Engineer: The target is the UPF0223 protein AMD00_13710 from Bacillales, and the binder is a helical minibinder of 93 residues.

The target sequence is: MEYSYPFSTDWSTEEIVDVIAFFQAIEKAYETGVQREDLMSKYRRFKEIVPAMAEEKTIFREFEEVSGYVSYSIIKQMKDAPAGSKIKGESRKRK

The starting binder is: SHYLRVLLELAKNFSPEIRNEAFEAAKGVESDEDLELIYKIFKNLIERVEDPEDMEKMFEFFISMAKNSKNPFKRKVFRDSVTALALAVLARQ

Predicted starting complex, target first:
Amino acid sequence: MEYSYPFSTDWSTEEIVDVIAFFQAIEKAYETGVQREDLMSKYRRFKEIVPAMAEEKTIFREFEEVSGYVSYSIIKQMKDAPAGSKIKGESRKRK
Amino acid sequence: SHYLRVLLELAKNFSPEIRNEAFEAAKGVESDEDLELIYKIFKNLIERVEDPEDMEKMFEFFISMAKNSKNPFKRKVFRDSVTALALAVLARQ
């Protein structure tokens, strides 16, 4: 995987690292699966950094453009899943 | 440049002095060839840095260069450096 993760240079180093960790969890969901509670924890932290839905939508689109992974699809699945579930993306991640 | 190739060899060991020399060298380079050497120098340092304070200084420098450089390729090199350091930090957790 040779793509740039989306992040803002206006964020702190801790925030940049935490957002990259969130997108690693999205990748893991498509590749091998990720525990729901782990993904939820990282998404909650992401929302602390990016509270506005408009900015979230832009960043998710940027990540999809470089990775082929659809973040919103994974987040929706996570929210609908029972506790303890493994979240696994079903769509192709081509590109 | 000859100096960057010397730094590349020195960066096979981490010290704050070598880190600072790499920072100063990076400020002055603009060519694609020199920027590729700068990236290799920083990849060597990233693989070897252990002290959280040193990691923080490297993050701050890379972010500043990614934000403030007018050369688009230079901005990309430093965005890639931020990513590489973040991934190294996460792999160690």
């Amino acid at each position: 995987m040779e793509y740039s993760y989306p992040f803002s240079t206006d964020w702190s180093t801790e925030e940049i690292v935490d957002v990259i960790a969130f997108f690693q969890a999205i990748e893991k969901a498509y590749e091998t699966g990720v525990q729901r509670e782990d993904l939820m924890s990282k998404y909650r932290r992401f929302k602390e950094i990016v509270p506005a839905m408009a900015e979230e939508k832009t960043i998710f689109r940027e990540f999809e453009e470089v990775s082929g992974y659809v973040s919103y699809s994974i987040i929706k699945q996570m929210k609908d899943a029972p506790a303890g579930s493994k979240i696994k993306g079903e769509s192709r991640k081509r590109k | 440049s000859h100096y960057l190739r010397v730094l590349l060899e020195l960066a096979k060991n981490f010290s704050p002095e070598i880190r600072n020399e790499a920072f100063e060298a990076a400020k002055g380079v603009e060519s694609d060839e020199d920027l590729e050497l700068i990236y290799k120098i920083f990849k060597n340092l990233i693989e070897r840095v252990e002290d959280p304070e040193d990691m923080e200084k490297m993050f701050e420098f890379f972010i500043s260069m990614a934000k403030n450089s007018k050369n688009p390729f230079k901005r990309k090199v430093f965005r890639d450096s931020v990513t590489a350091l973040a991934l190294a930090v996460l792999a160690r957790q």

Where do they meet?

Analyst: The site combines a loop stretch at the target's N-terminus, including S4, Y5, F7, T9 and D10, with a helix face bearing T13, I16, V17, I20, A21 and Q24. The binder lays its helices 4 and 5 against them. All structures and binding outcomes here are computational estimates, and none has been measured.

Engineer: Each step alters the baseline, the best design so far, and every replacement is in the binder. Does L90H compromise recognition of the target?

Analyst: Yes, predicted recognition is severely compromised. On helix 5, L90 rests against the target's V17 and A21. Histidine keeps both neighbors and adds a hydrogen bond to the V17 backbone. Other contacts shift too, with binder E56 losing its bond to target T13. This small hydrophobic patch probably suits leucine better than a polar ring.

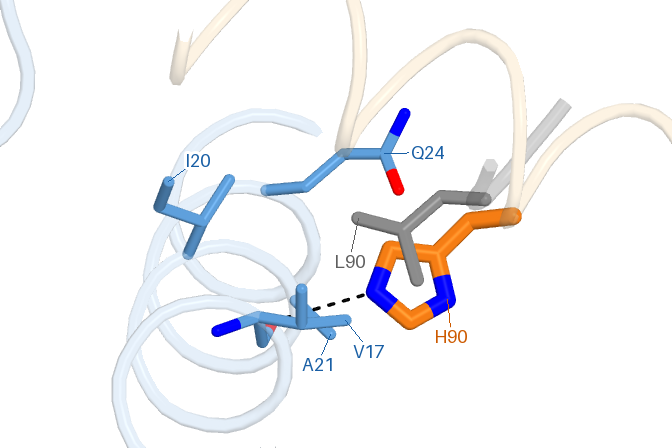
L90H beside target V17, I20, A21 and Q24, with the old side chain gray, the new one orange and target residues blue. Here and below, any dashes link polar atoms that lie close in one sampled model; only those that persist from model to model count as bonds in the text.

Engineer: Does binding survive F59Y/K67R/L87F intact?

Analyst: No, it is predicted to weaken. On helix 4, position 59 gives up target V17 and bonds to the W11 backbone, while position 67 trades its salt bridge with target D10 for a bond to the T9 backbone. On helix 5, F87 reaches beyond target Y5 to I20 and Q24. The losses may outweigh the gains, but no single replacement can be blamed.

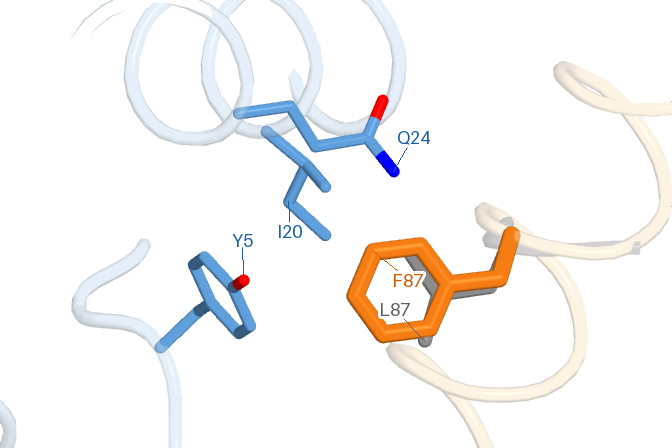
L87F with target Y5, I20 and Q24.

Engineer: What is the net effect on binding when the baseline takes E60Q?

Analyst: A net gain in predicted binding. E60, on helix 4, has no lasting contact with the target, whereas glutamine forms a hydrogen bond to target T13. Its neutral amide can both donate and accept, which may suit a hydroxyl already engaged by binder E56. E60Q joins the baseline.

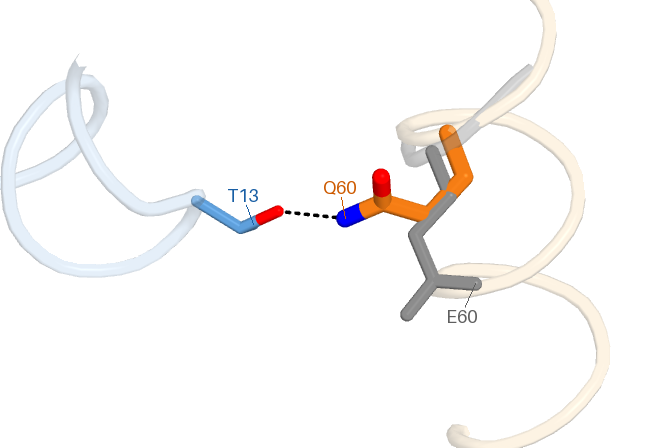
E60Q next to target T13.

Engineer: Does L10K compromise recognition?

Analyst: No, modelled recognition improves, and L10K is carried forward. Position 10 lies on the binder's helix 1, where neither leucine nor lysine keeps in touch with the target, so the contacts don't explain the gain.

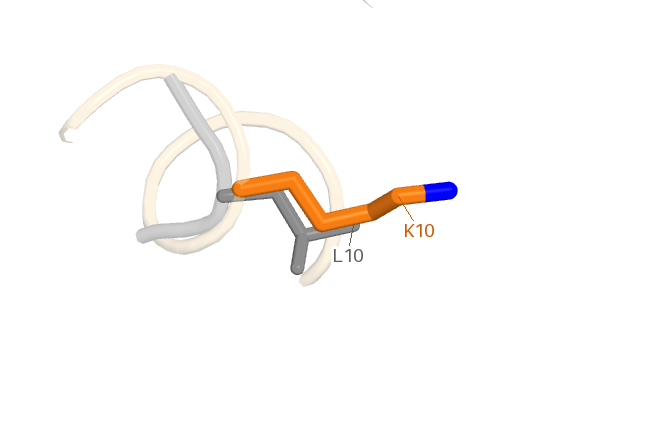
L10K, with no target residue close enough to be drawn.

Engineer: Does binding survive T83W intact?

Analyst: No, computed binding weakens sharply. T83, on helix 5, sits against target Y5. Tryptophan spreads across target S4 through F7 and onto I16 and I20, but helix 4 pays for it: Q60 loses target T13, I63 loses T9, and K67 loses its salt bridge with D10. The bulky ring seems to disturb how the whole binder sits.

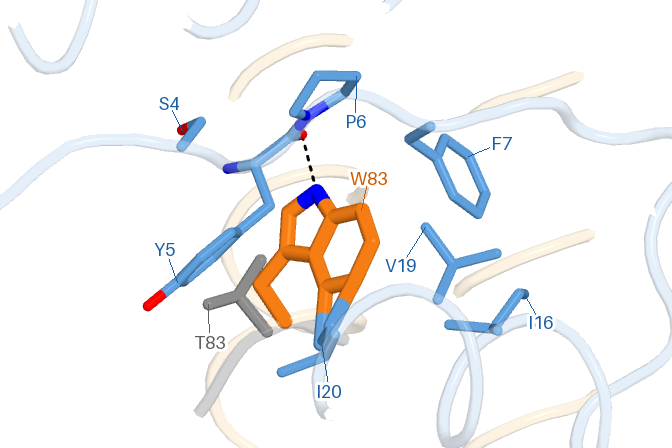
T83W among target S4, Y5, P6, F7, I16 and I20.

Engineer: What is the net effect of T83S?

Analyst: Essentially none is predicted, so the baseline keeps threonine. Serine lacks threonine's methyl group, and it exchanges packing against target Y5 for a hydrogen bond to that residue's backbone. The trade appears to be about even.

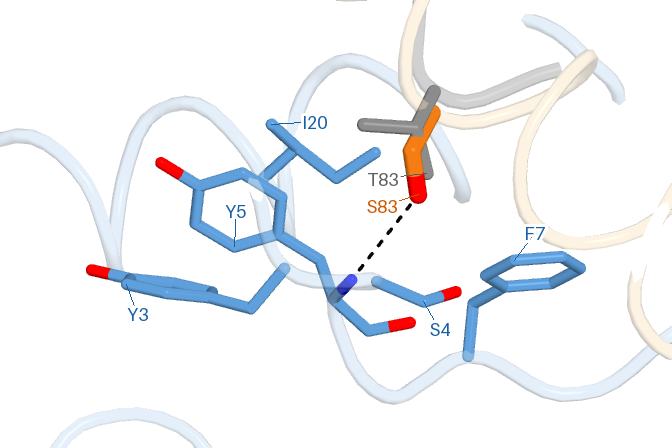
T83S with target Y3, S4, Y5, F7 and I20.

Engineer: Does E56L/R79W/L87Q compromise recognition?

Analyst: Yes, predicted recognition suffers greatly. In the baseline, E56 bonds to target T13, R79 bonds to the target's F7 backbone, and L87 lies against target Y5 and Q24. The replacements remove two charged hydrogen-bonding groups and make a hydrophobic position polar. The variant has no reliable placement on the target, so its contacts can't be described or the loss apportioned.

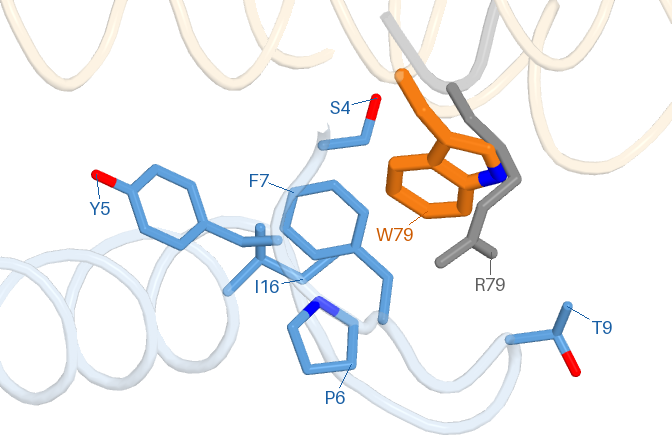
R79W with target S4, Y5, P6, F7, T9 and I16.

Engineer: Does binding come through D80T intact?

Analyst: Yes, it is expected to stay about level, and the baseline stands. D80, on helix 5, only grazes target S4. Threonine settles against target M1, as do binder Y39, F73 and V77. Removing the charge may make this surface more welcoming to methionine, but a chain end is often mobile, which could limit the reward.

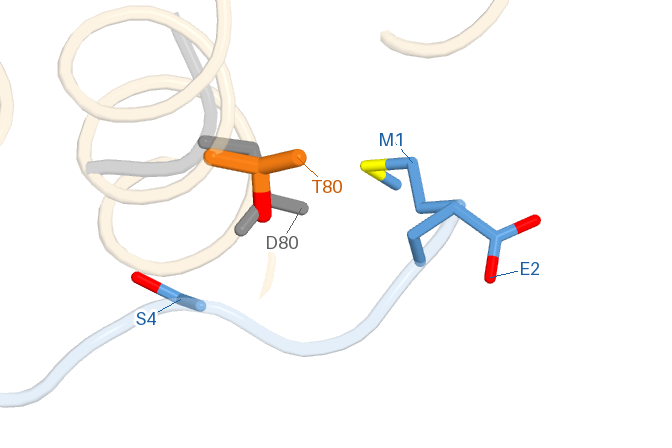
D80T near target M1, E2 and S4.

Engineer: What is the net effect of altering the baseline to give L87S?

Analyst: No net effect on computed binding, so leucine stays. Its packing against target Y5 and Q24 gives way to a serine hydrogen bond with Q24. Binder T83 also gains bonds to target S4 and the Y5 backbone, and binder A86 meets target I20. These gains plausibly offset the lost packing.

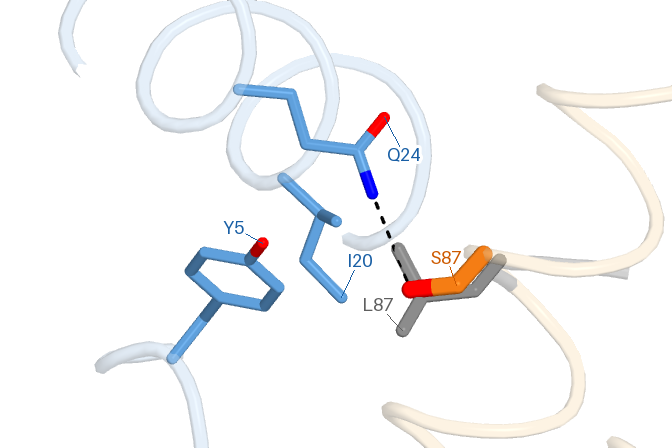
L87S beside target Y5, I20 and Q24.

Engineer: Does D80Y compromise recognition?

Analyst: No, predicted recognition is unaffected, and the baseline is unchanged. Tyrosine lies against target S4, which aspartate hardly reaches. With aspartate, threonine and tyrosine faring alike, position 80 looks like a tolerant spot at the edge of the interface.

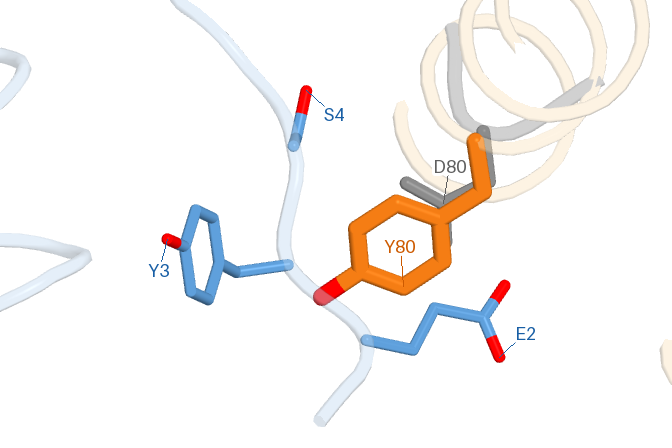
D80Y with target E2, Y3 and S4.

Engineer: Does binding survive R79M intact?

Analyst: No, modelled binding weakens. On helix 5, R79 both leans on target F7 and donates a hydrogen bond to its backbone. Methionine preserves the packing, but its side chain has no donor. That suggests arginine's polar tip matters here, beyond its long stem.

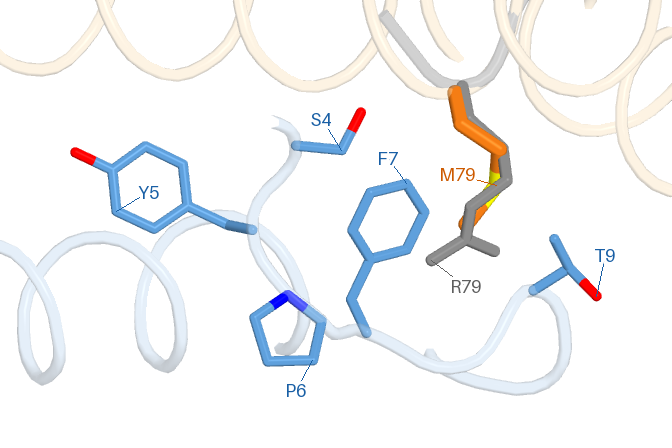
R79M alongside target S4, Y5, P6, F7 and T9.

Engineer: What net effect does A86S have?

Analyst: None to speak of in the predictions, so alanine remains. A86, on helix 5, just brushes target V17 and I20, and serine makes similarly faint contact with those and I16. Both side chains are small, and the added hydroxyl apparently neither finds a partner nor gets in the way.

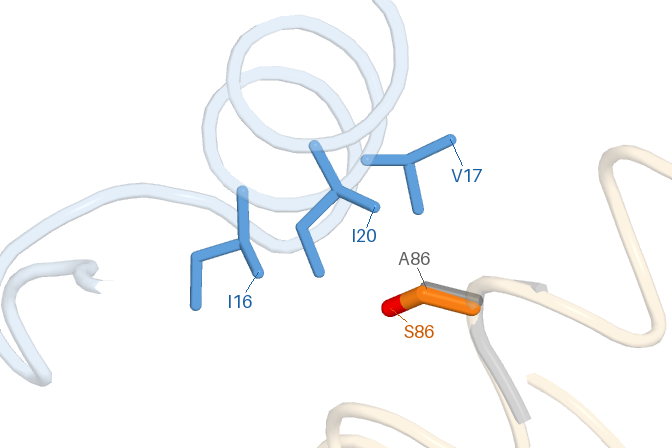
A86S facing target I16, V17 and I20.

Engineer: Does I63Y/K67R/L87E compromise recognition?

Analyst: Yes, computed recognition is heavily compromised. In the baseline, I63 fits against target T9 and I16, K67 pairs with target D10, and L87 covers target Y5 and Q24. No dependable bound arrangement emerges for the variant. Tyrosine might crowd the isoleucine's space, arginine might alter the salt bridge, and glutamate brings a charge, but their effects can't be separated.

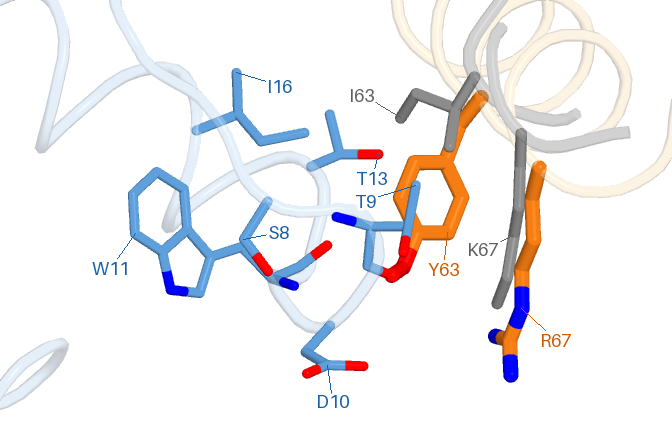
I63Y/K67R with target T9, D10, W11, T13 and I16.

Engineer: Does binding survive F59Q/I63Y/L90I intact?

Analyst: No, it is predicted to weaken drastically. All three original side chains lie along the target's helix: F59 on T13 and V17, I63 on I16, and L90 on V17, I20 and A21. Changing their polarity and shape together may spoil that hydrophobic fit, though the variant's position is too uncertain to tell. I63Y is shared with the previous step, which makes it a suspect without isolating it.

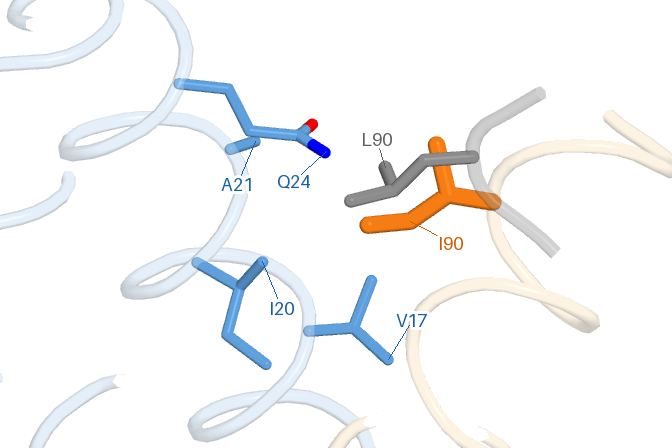
L90I with target V17, I20, A21 and Q24.

Engineer: What is the net effect of Q60L?

Analyst: No net change is predicted, and glutamine stays. Leucine gives up the hydrogen bond to target T13 and scarcely reaches that residue. This revises the reading of E60Q: since a side chain without the bond does about as well, that gain may owe more to removing glutamate's negative charge.

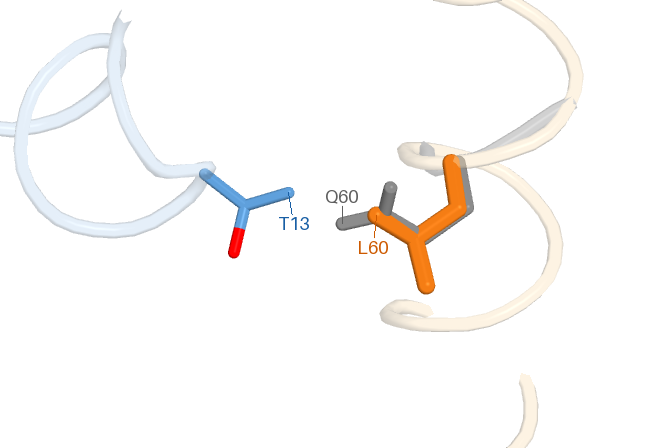
Q60L next to target T13.

Engineer: Does D80T/T83S/L87S compromise recognition?

Analyst: No, predicted recognition improves, and all three enter the baseline. T80 rests on target M1, where aspartate only skimmed S4. In place of the former packing, S83 bonds to target S4 and the Y5 backbone, and S87 bonds to target Q24. The backbone of binder R79 also bonds to target S4, and binder A86 meets target I20. Each replacement is neutral alone, so the benefit seems to come from combining them, perhaps because small hydroxyl side chains let helix 5 sit more snugly.

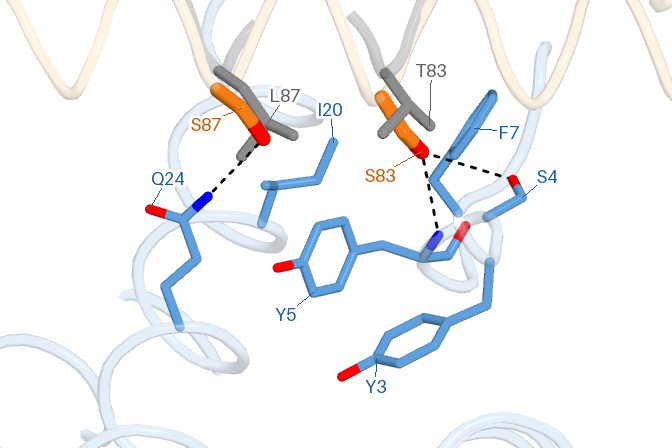
T83S/L87S with target S4, Y5, F7, I20 and Q24.

Engineer: Does binding remain intact with M58L?

Analyst: Yes, modelled binding is much the same, and the replacement is not kept. Although position 58 is on helix 4, neither side chain engages the target consistently, so exchanging one hydrophobic residue for another probably leaves the interface alone.

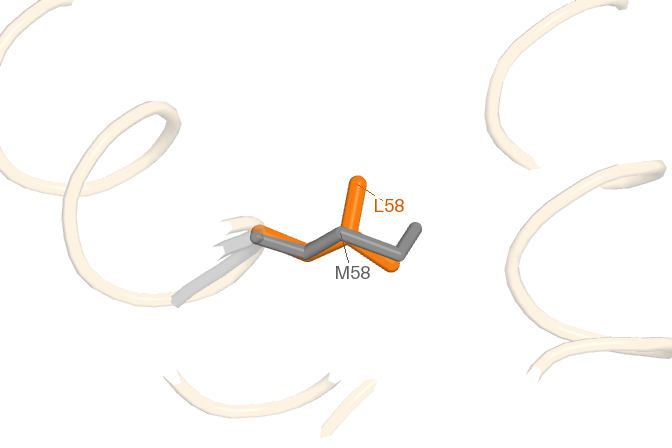
M58L, with no target residue near enough to appear.

Engineer: What is the net effect of the F59V/T80S/S83V variant?

Analyst: A net loss in predicted binding. V59 keeps target T13 but no longer reaches V17, while S80 still touches target M1. V83 lies against target Y5, F7 and I20, but has no hydroxyl for serine's bonds to the loop. Binder Y39, I63 and R79 also lose their links to target E2, I16 and S4, respectively. Shorter reach at 59 and lost polarity at 83 are both plausible causes, and neither is isolated.

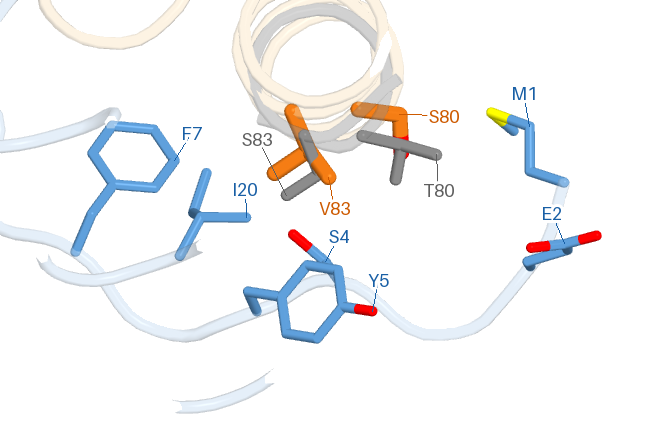
T80S/S83V with target M1, E2, S4, Y5, F7 and I20.

Engineer: Does K76Q compromise recognition?

Analyst: No, computed recognition is unaffected, and lysine stays. At this helix 5 position, both side chains make only glancing contact with target M1, so the positive charge seems to contribute little.

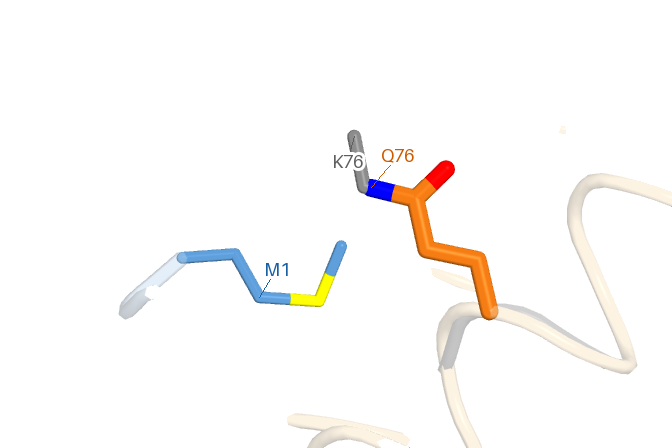
K76Q near target M1.

Engineer: Which design ranks highest overall?

Analyst: The one carrying L10K/E60Q/D80T/T83S/L87S, whose predicted binding is far better than the start's and whose interface is modelled with confidence.

Its sequence is: SHYLRVLLEKAKNFSPEIRNEAFEAAKGVESDEDLELIYKIFKNLIERVEDPEDMEKMFQFFISMAKNSKNPFKRKVFRTSVSALASAVLARQ

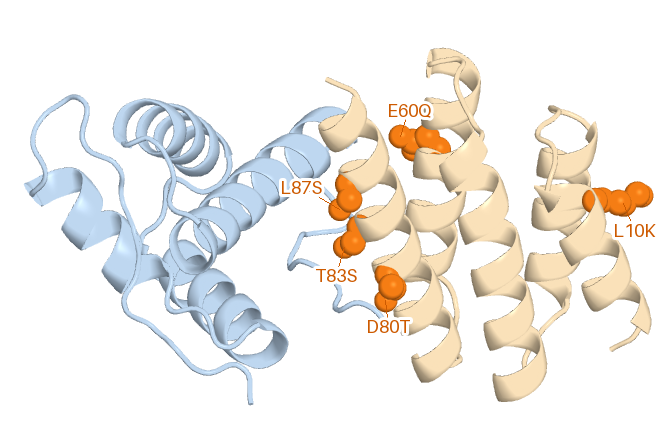
The whole final complex, with the target pale blue, the binder pale orange and side chains that differ from the start as orange spheres.

Engineer: What does this target want from a binder?

Analyst: Along the target's helix, the predictions favor hydrophobic side chains: binder F59, I63 and L90 cover the stretch from T13 to A21. Around them, binder E56 bonds to target T13, K67 pairs with target D10, and position 60 does better uncharged than as glutamate.

At the target's loop, they favor arginine at 79, which bonds to the F7 backbone and joins binder V82 in packing against that residue. They also favor small hydroxyl side chains together at binder 80, 83 and 87, meeting target M1, S4, Y5 and, back on the helix, Q24. In that arrangement, binder Y39 and F73 touch target M1, while Y39 and K43 engage target E2. Lysine is preferred to leucine at binder 10 for reasons the contacts don't show, and binder 58, 76 and 86 tolerate the modest replacements tried.

The predictions argue against histidine at binder 90, tryptophan at 83 and giving up the side-chain hydrogen bond at 79. Combinations that alter F59, I63 or K67 also fare poorly, though individual blame is uncertain. On this target, a side chain that touches more residues is not necessarily expected to bind better, especially if it disturbs contacts on the neighboring binder helix.